# Reading mutations in a minibinder against a Deinococcus DUF5666 protein

The target is a DUF5666 domain-containing protein from Deinococcus.

Target sequence: MRKRTLGALAALLSSLALAFQVPETQLSLRTSYGGAVLEGRVSASRNDALTGVWAGPGRARLMRCAPLCTVVTSVPVQGLLVLSGDSAYRVALAGQFQAGQKISVTLKFQNQGVVVAQAVVSRL

Starting binder sequence: GEFEEVFNAKKKDGEGGEEVTLKKEGLRRMTLEQLAAFVRRYPDVFRNEEFREEFIEAFAKESGRSEAEVRRAFEEALREVDQ

Backbone model:
């Protein structure tokens, strides 16, 4: 076995392990008063926390609603995080968003890094 | 190649498009050349000034490079995209 062959196999196995450990997302934006709310699913193989979100101008507000909303610095992701306009944790974005618009959503996690995903602004 | 070793990119089913993960460990190993390639591939992400500044700070801290050096590489990459 050549060193490159063994290194390639190790890199492949490492890549597969990393792929199973990265967060996966399915995201959309729903327009709301003065901006949008992030909707969808964020899943992670290890417990983590969402600490920042960017789509459009500025940084999104992370909120815990029980039932009144307060701004928080992180949103726990314990296997699966479901986001909506009715979920206990919500993510609100300021700015102007048009139905059908495609936008990059950048998610920062406490432990696992940064994820860039694509989202579509939902039609009402 | 070296680009794939720092980034994990996934094609998503349907209209989800590409999802890209940049791990903290990748920031420690990323060269300025790899940074520039990442910026050129996702320029809209890095045109967000607030995220760009936070990313520059984080990358400089993790890589041990100065913020000035990182910022210069960033600005050059964005300039190339805008040509």
């Amino acid at each position: 076995m050549r060193k490159r062959t063994l290194g390639a196999l190790a890199a492949l196995l490492s890549s597969l392990a990393l792929a199973f450990q990265v967060p996966e997302t399915q995201l959309s934006l729903r327009t709301s008063y003065g901006g949008a709310v992030l909707e969808g699913r964020v899943s992670a193989s290890r417990n983590d926390a969402l600490t920042g979100v960017w789509a459009g101008p500025g940084r999104a507000r992370l909120m815990r609603c029980a039932p009144l909303c307060t701004v928080v610095t992180s949103v726990p992701v314990q296997g699966l995080l479901v986001l909506s306009g009715d979920s206990a944790y919500r993510v609100a974005l300021a700015g102007q968003f048009q139905a059908g618009q495609k936008i990059s959503v950048t998610l920062k996690f406490q432990n696992q890094g940064v994820v860039v995903a694509q989202a579509v602004v939902s039609r009402l | 190649g070296e680009f794939e070793e720092v980034f994990n990119a996934k094609k998503k089913d349907g209209e989800g498009g590409e999802e890209v993960t940049l791990k903290k460990e990748g920031l420690r190993r990323m060269t300025l050349e790899q940074l520039a390639a990442f910026v050129r591939r996702y320029p809209d992400v890095f045109r967000n000034e607030e995220f760009r500044e936070e990313f520059i700070e984080a990358f400089a801290k993790e890589s041990g490079r100065s913020e000035a050096e990182v910022r210069r590489a960033f600005e050059e990459a964005l300039r190339e995209v805008d040509q």

Every structure and outcome here is a computed prediction, and none has been measured in an assay.

## 1. N8→G + V45→M

Binder N8, in strand 1, grazes target L18, A19 and V22, while binder V45, in helix 3, rests against target V116. What would you anticipate from N8→G + V45→M? A predicted decline, so the start remains the running best. The variant cannot be placed reliably. Glycine may loosen the strand, or methionine may crowd its site.

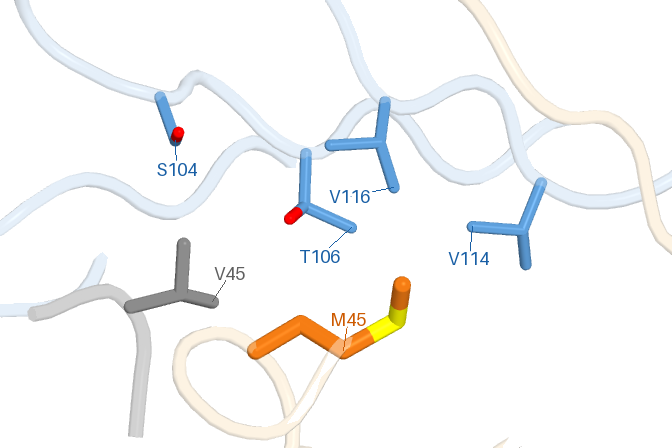
V45→M near target S104, T106, V114 and V116, with the old side chain gray, the new one orange and target residues blue. Dashes in these pictures mark polar contacts in a single prediction; the text counts only contacts that most of the models share.

## 2. L27→M

Binder L27, in helix 1, has no consistent target contact. How does L27→M bind compared with the running best? More tightly, by prediction, and it is carried forward. Methionine just reaches target V114, and binder F55 now settles against that valine, although binder T21 loses its packing with target V22. The flexible side chain may let its neighbours repack.

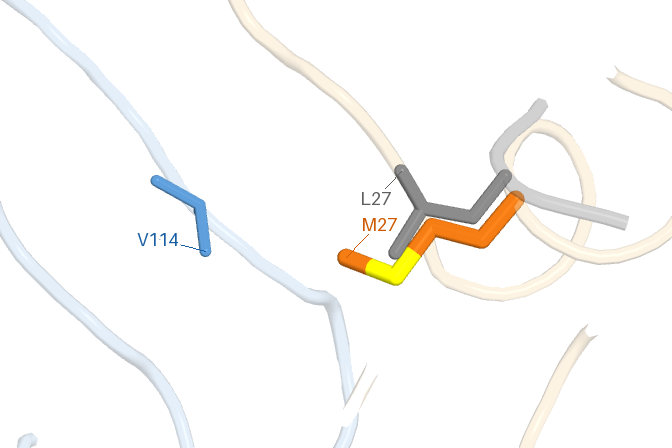
L27→M beside target V114.

## 3. E76→D

Binder E76, in helix 5, makes no lasting contact with the target. Is E76→D expected to enhance or reduce affinity? Neither, and it is not kept. Aspartate also stays out of the interface, where shortening an acidic side chain probably matters little this far from the target.

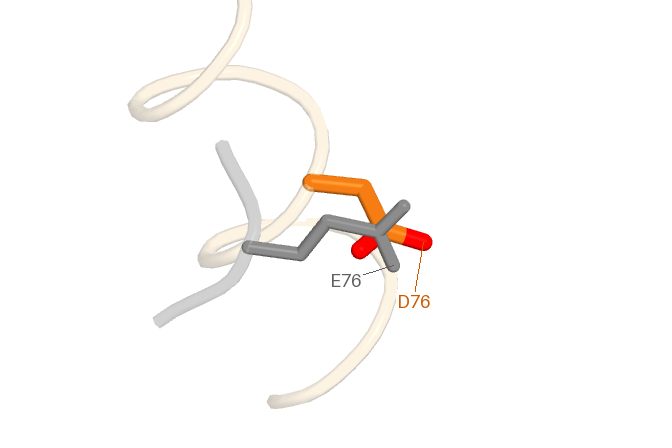
E76→D, with no target residue close enough to draw.

## 4. F51→G

Binder F51, in helix 4, nestles against target W54, T106 and V114. How would you rate F51→G? Very harmful, the prediction says, and no dependable pose emerges. Removing the ring probably leaves a hydrophobic hollow unfilled, and glycine may also weaken the helix.

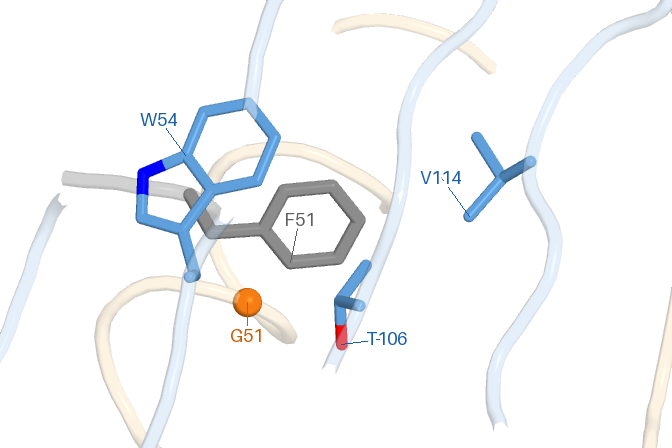
F51→G facing target W54, T106 and V114.

## 5. K23→E + E25→A

Binder K23, in strand 2, brushes target Q112 and G113, and binder E25, in helix 1, brushes target R46. What should follow from K23→E + E25→A? Essentially no predicted change, so the running best stands. The new glutamate skims the same pair plus target V22, alanine makes no regular contact, and binder K12 loses a hydrogen bond to target T25. Both original charges seem peripheral.

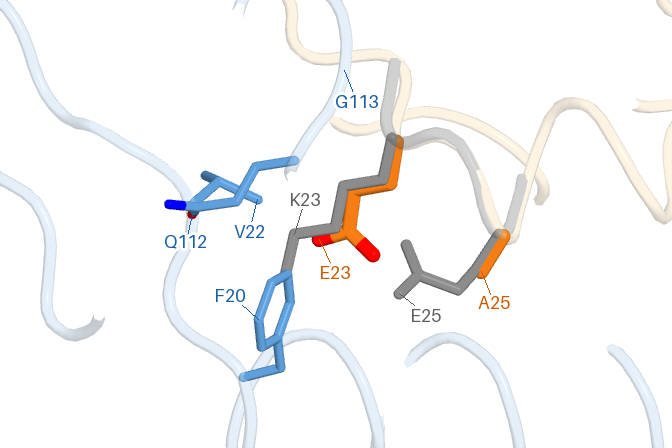
K23→E + E25→A near target F20, V22, Q112 and G113, with the old binder laid onto the new pose.

## 6. E19→N

Binder E19, in strand 2, lies against target E24 and V115 and hydrogen-bonds to both the backbone and side chain of target T25. How does E19→N compare with the running best? It is predicted to bind more weakly, and its placement is uncertain. Shorter and uncharged, asparagine probably cannot reproduce those hydrogen bonds.

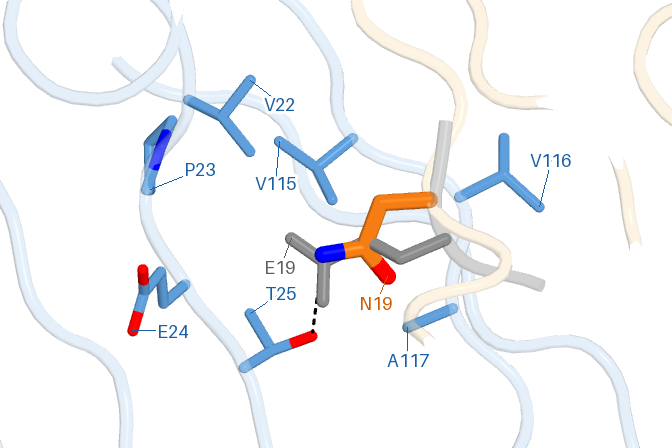
E19→N among target E24, T25, V115 and their neighbours.

## 7. N8→L

In the running best, binder N8 only grazes target V22. Should we expect N8→L to raise or lower affinity? Neither, and it is left behind. Leucine and binder T21 both gain packing with target V22, while binder K12 loses a hydrogen bond to target T25. The gains and the loss may offset each other.

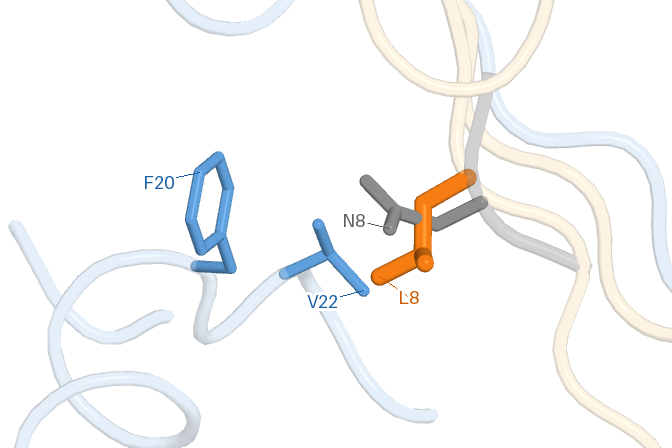
N8→L beside target F20 and V22.

## 8. G16→E

Binder G16 sits in a loop, in faint contact with target Q118. How would you judge G16→E? Most likely harmful to predicted binding. With no trustworthy pose, contacts cannot explain this, though the loop may need a backbone shape that glycine adopts more easily.

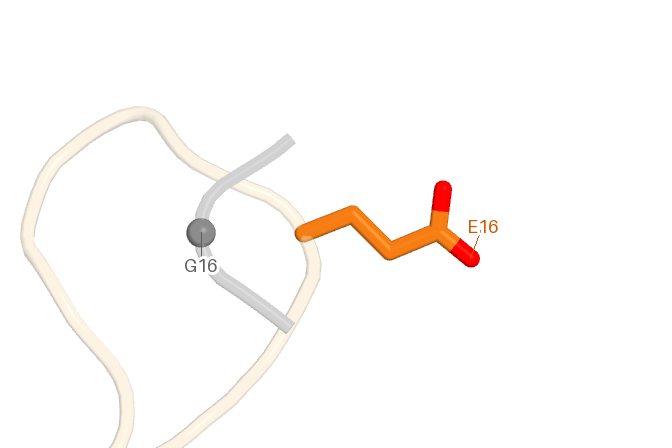
G16→E laid onto the earlier design's pose, with no target residue close enough to draw.

## 9. E18→F

Binder E18, in strand 2, lightly touches target V116, A117 and Q118. What would you anticipate from E18→F? A large predicted decline, with no reliable arrangement of the complex. Such light contacts hardly explain the size of the loss. Perhaps a bulky ring disturbs the way this strand pairs with the target's.

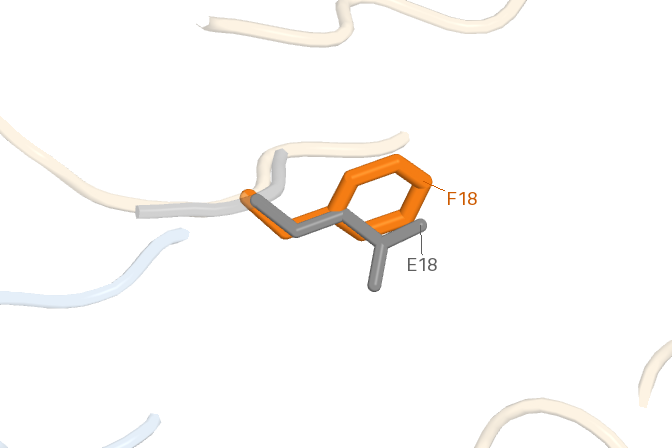
E18→F, with no target residue near enough to show.

## 10. E50→D

Binder E50, in helix 4, only skims target W54 and R59 in the running best. How does E50→D bind by comparison? Far more tightly, as modelled, and it becomes the running best. Aspartate packs against both residues, hydrogen-bonds to the tryptophan and forms a salt bridge with the arginine. Binder T21 also regains its packing with target V22. Removing one methylene apparently puts the same charge where it can serve two partners.

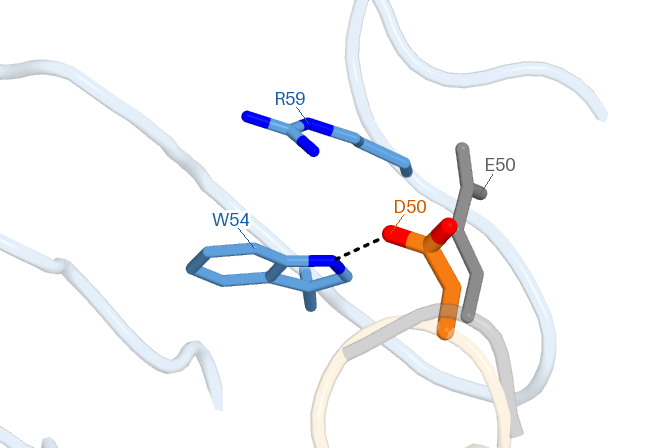
E50→D beside target W54 and R59.

## 11. T21→V

Binder T21, in strand 2, sits against target V22 and V115. Is T21→V expected to enhance or reduce affinity? To reduce it. Valine keeps both contacts, so they do not explain the result. Since the two side chains have similar shapes, threonine's hydroxyl may matter.

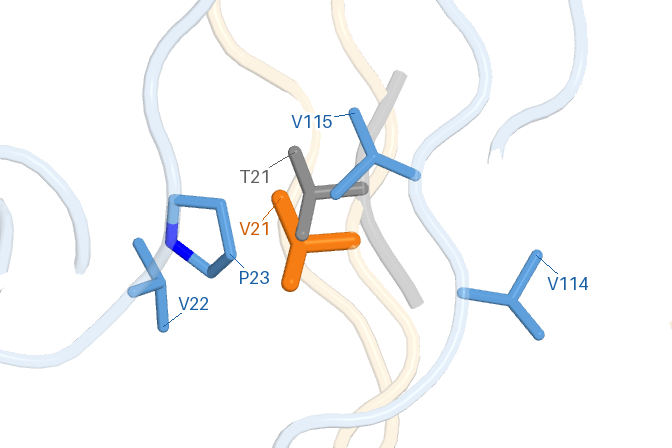
T21→V among target V22, P23, V114 and V115.

## 12. E18→H + E54→M

Binder E18 grazes target V116, A117 and Q118. Binder E54, in helix 4, lies against target W54 and K108 and forms salt bridges with target R59 and K108. How would you rate E18→H + E54→M? Very harmful, by prediction. Histidine keeps the light contacts and methionine the packing, but both salt bridges vanish, as does a hydrogen bond from binder K12 to target T25. Lost charge pairing is a plausible cause, though position 18 has already proved sensitive.

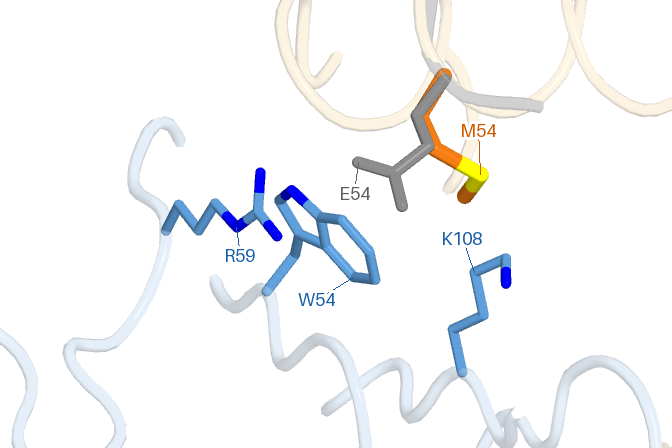
E54→M facing target W54, R59 and K108.

## 13. N48→M + F51→I

Binder N48, in a loop, rests on target W54 and P57 and hydrogen-bonds to the backbone of target G56 and G58. Binder F51 covers target W54, T106 and V114. What outcome do you foresee for N48→M + F51→I? A steep predicted decline, without a credible pose. Methionine cannot replace the amide's hydrogen bonds, and isoleucine lacks the ring's broad face. Either or both could be responsible.

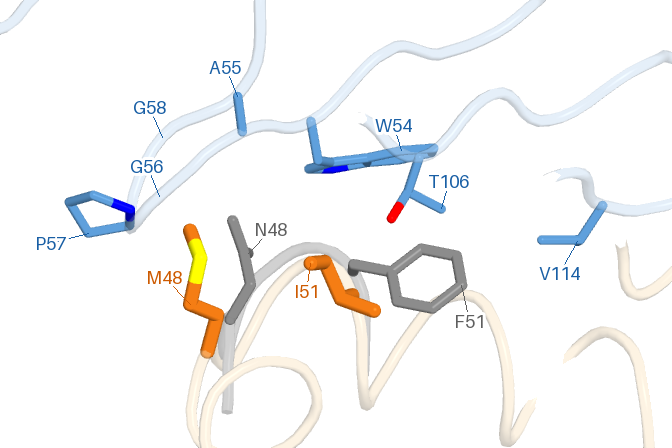
N48→M + F51→I laid onto the earlier design's pose, near target W54 through G58, T106 and V114.

## 14. T21→S

Binder T21, recall, contacts target V22 and V115. How does T21→S compare with the running best? Its computed binding is weaker. Serine keeps target V22 but loses V115, although binder V20 gains packing with target V116. Taken with the valine variant, this suggests that the site benefits from both threonine's methyl and its hydroxyl.

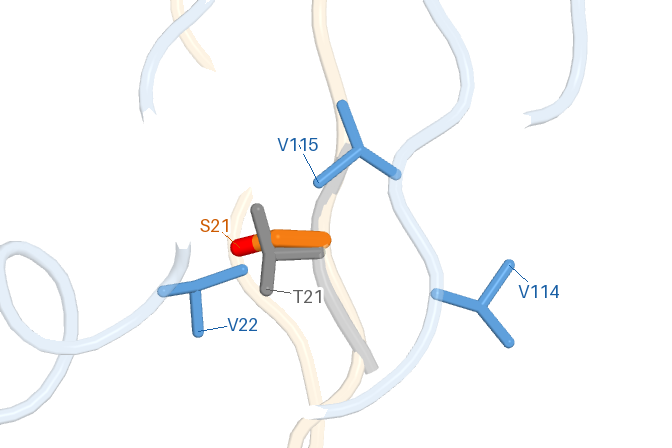
T21→S beside target V22, V114 and V115.

## 15. E4→A

Binder E4, in a loop near the N-terminus, has no persistent target contact. Would you expect E4→A to strengthen or weaken binding? It is expected to do neither, and is not kept. Alanine finds no stable partner either, so this side chain probably contributes little.

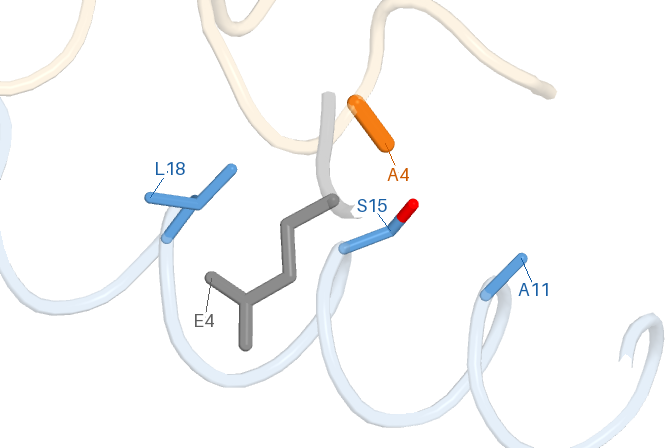
E4→A near target A11, S15 and L18, with the old binder laid onto the new pose.

## 16. F55→L

Binder F55, in helix 4, presses against target V114. What is your verdict on F55→L? Harmful, according to the prediction. Leucine only just reaches the valine, which suggests that the side chain's size matters as well as its hydrophobicity.

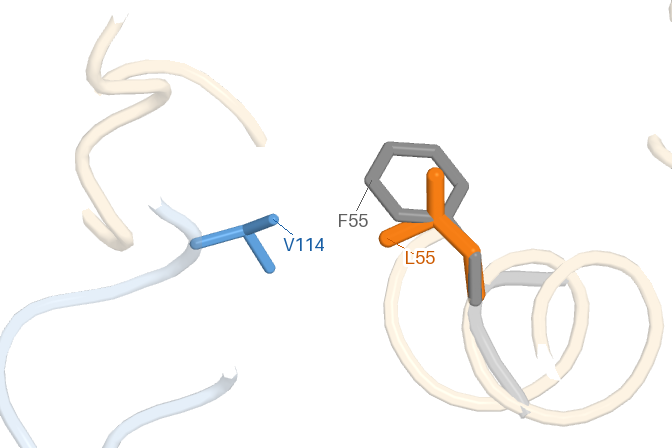
F55→L beside target V114.

## 17. K23→T + F74→I

Binder K23 now leans on target V22, while binder F74, in helix 5, has no regular target contact. What would you anticipate from K23→T + F74→I? A predicted improvement, and both mutations are carried forward. Threonine brushes target Q112 and G113, and isoleucine stays off the interface.

Elsewhere, binder V45 gains packing with target T106, and binder N48 a hydrogen bond to the backbone of target P57. Binder K24 loses its backbone hydrogen bond with target Q112, and binder D50 and F55 lose packing with target W54 and V114, respectively. The binder may have reseated slightly, but neither mutation can be credited alone.

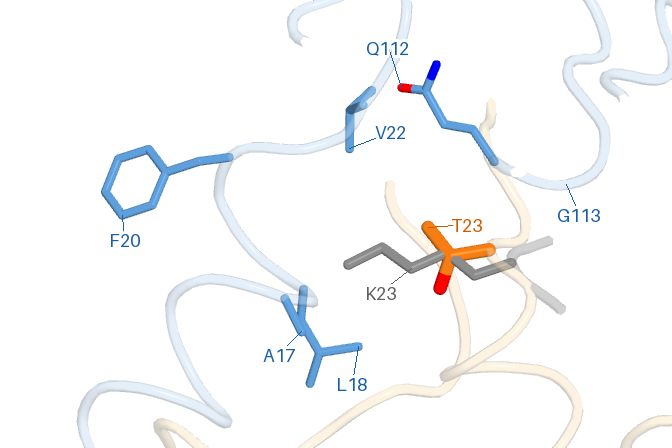
K23→T near target A17, L18, F20, V22, Q112 and G113.

## 18. K24→H + E54→Y

Binder K24, in helix 1, hydrogen-bonds to the backbone of target Q110 and rests on target N111. Binder E54 still lies against target W54 and K108 and pairs with the charges of target R59 and K108. How does K24→H + E54→Y bind by comparison? More weakly, as modelled. Histidine contacts target G113 instead, and binder E19 loses packing with target A117. Tyrosine packs against target W54, K108 and V114 but forms no salt bridge. Its extra packing probably cannot repay the polar contacts lost at the two sites.

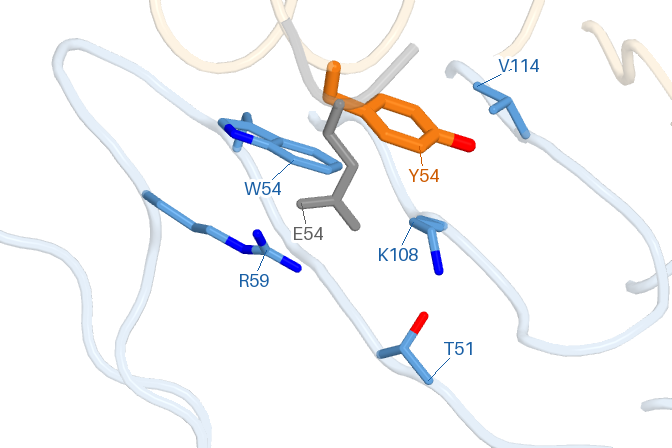
E54→Y among target T51, W54, R59, K108 and V114.

## What this target wants

The best design overall carries K23→T + L27→M + E50→D + F74→I. It is predicted to bind far better than the start, with a confidently modelled interface.

Final sequence: GEFEEVFNAKKKDGEGGEEVTLTKEGMRRMTLEQLAAFVRRYPDVFRNEDFREEFIEAFAKESGRSEAEVRRAIEEALREVDQ

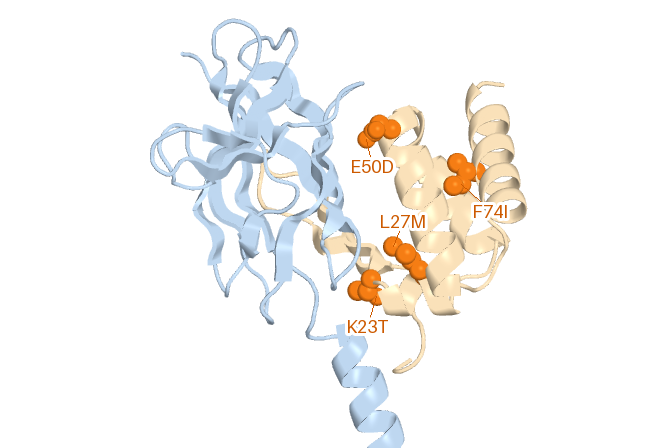
The whole final complex, with the target pale blue, the binder pale orange and side chains that differ from the start as orange spheres.

The predictions favor a binder that engages two neighbouring regions. In one, binder V20 and L22 pair backbone to backbone with target V116 and V114. This strand does best with glutamate at binder position 19, reaching target T25, and threonine at 21, against target V22 and V115. Binder K10, K12 and K24 add polar contacts on the flanks.

In the other, around target W54, the predictions favor an aromatic ring at binder position 51 and a short acid, aspartate, at 50. Paired mutations also suggest keeping binder N48, whose amide bonds to the target's loop backbone, and binder E54, which bridges target R59 and K108. Near target V114, methionine at binder position 27 and phenylalanine at 55 each outrank leucine.

The predictions argue against removing the binder's ring at 51, shortening 19 to asparagine, replacing threonine 21 with valine or serine, and placing glutamate at 16 or phenylalanine at 18. Trading the salt bridges at 54 for packing also looks unfavorable.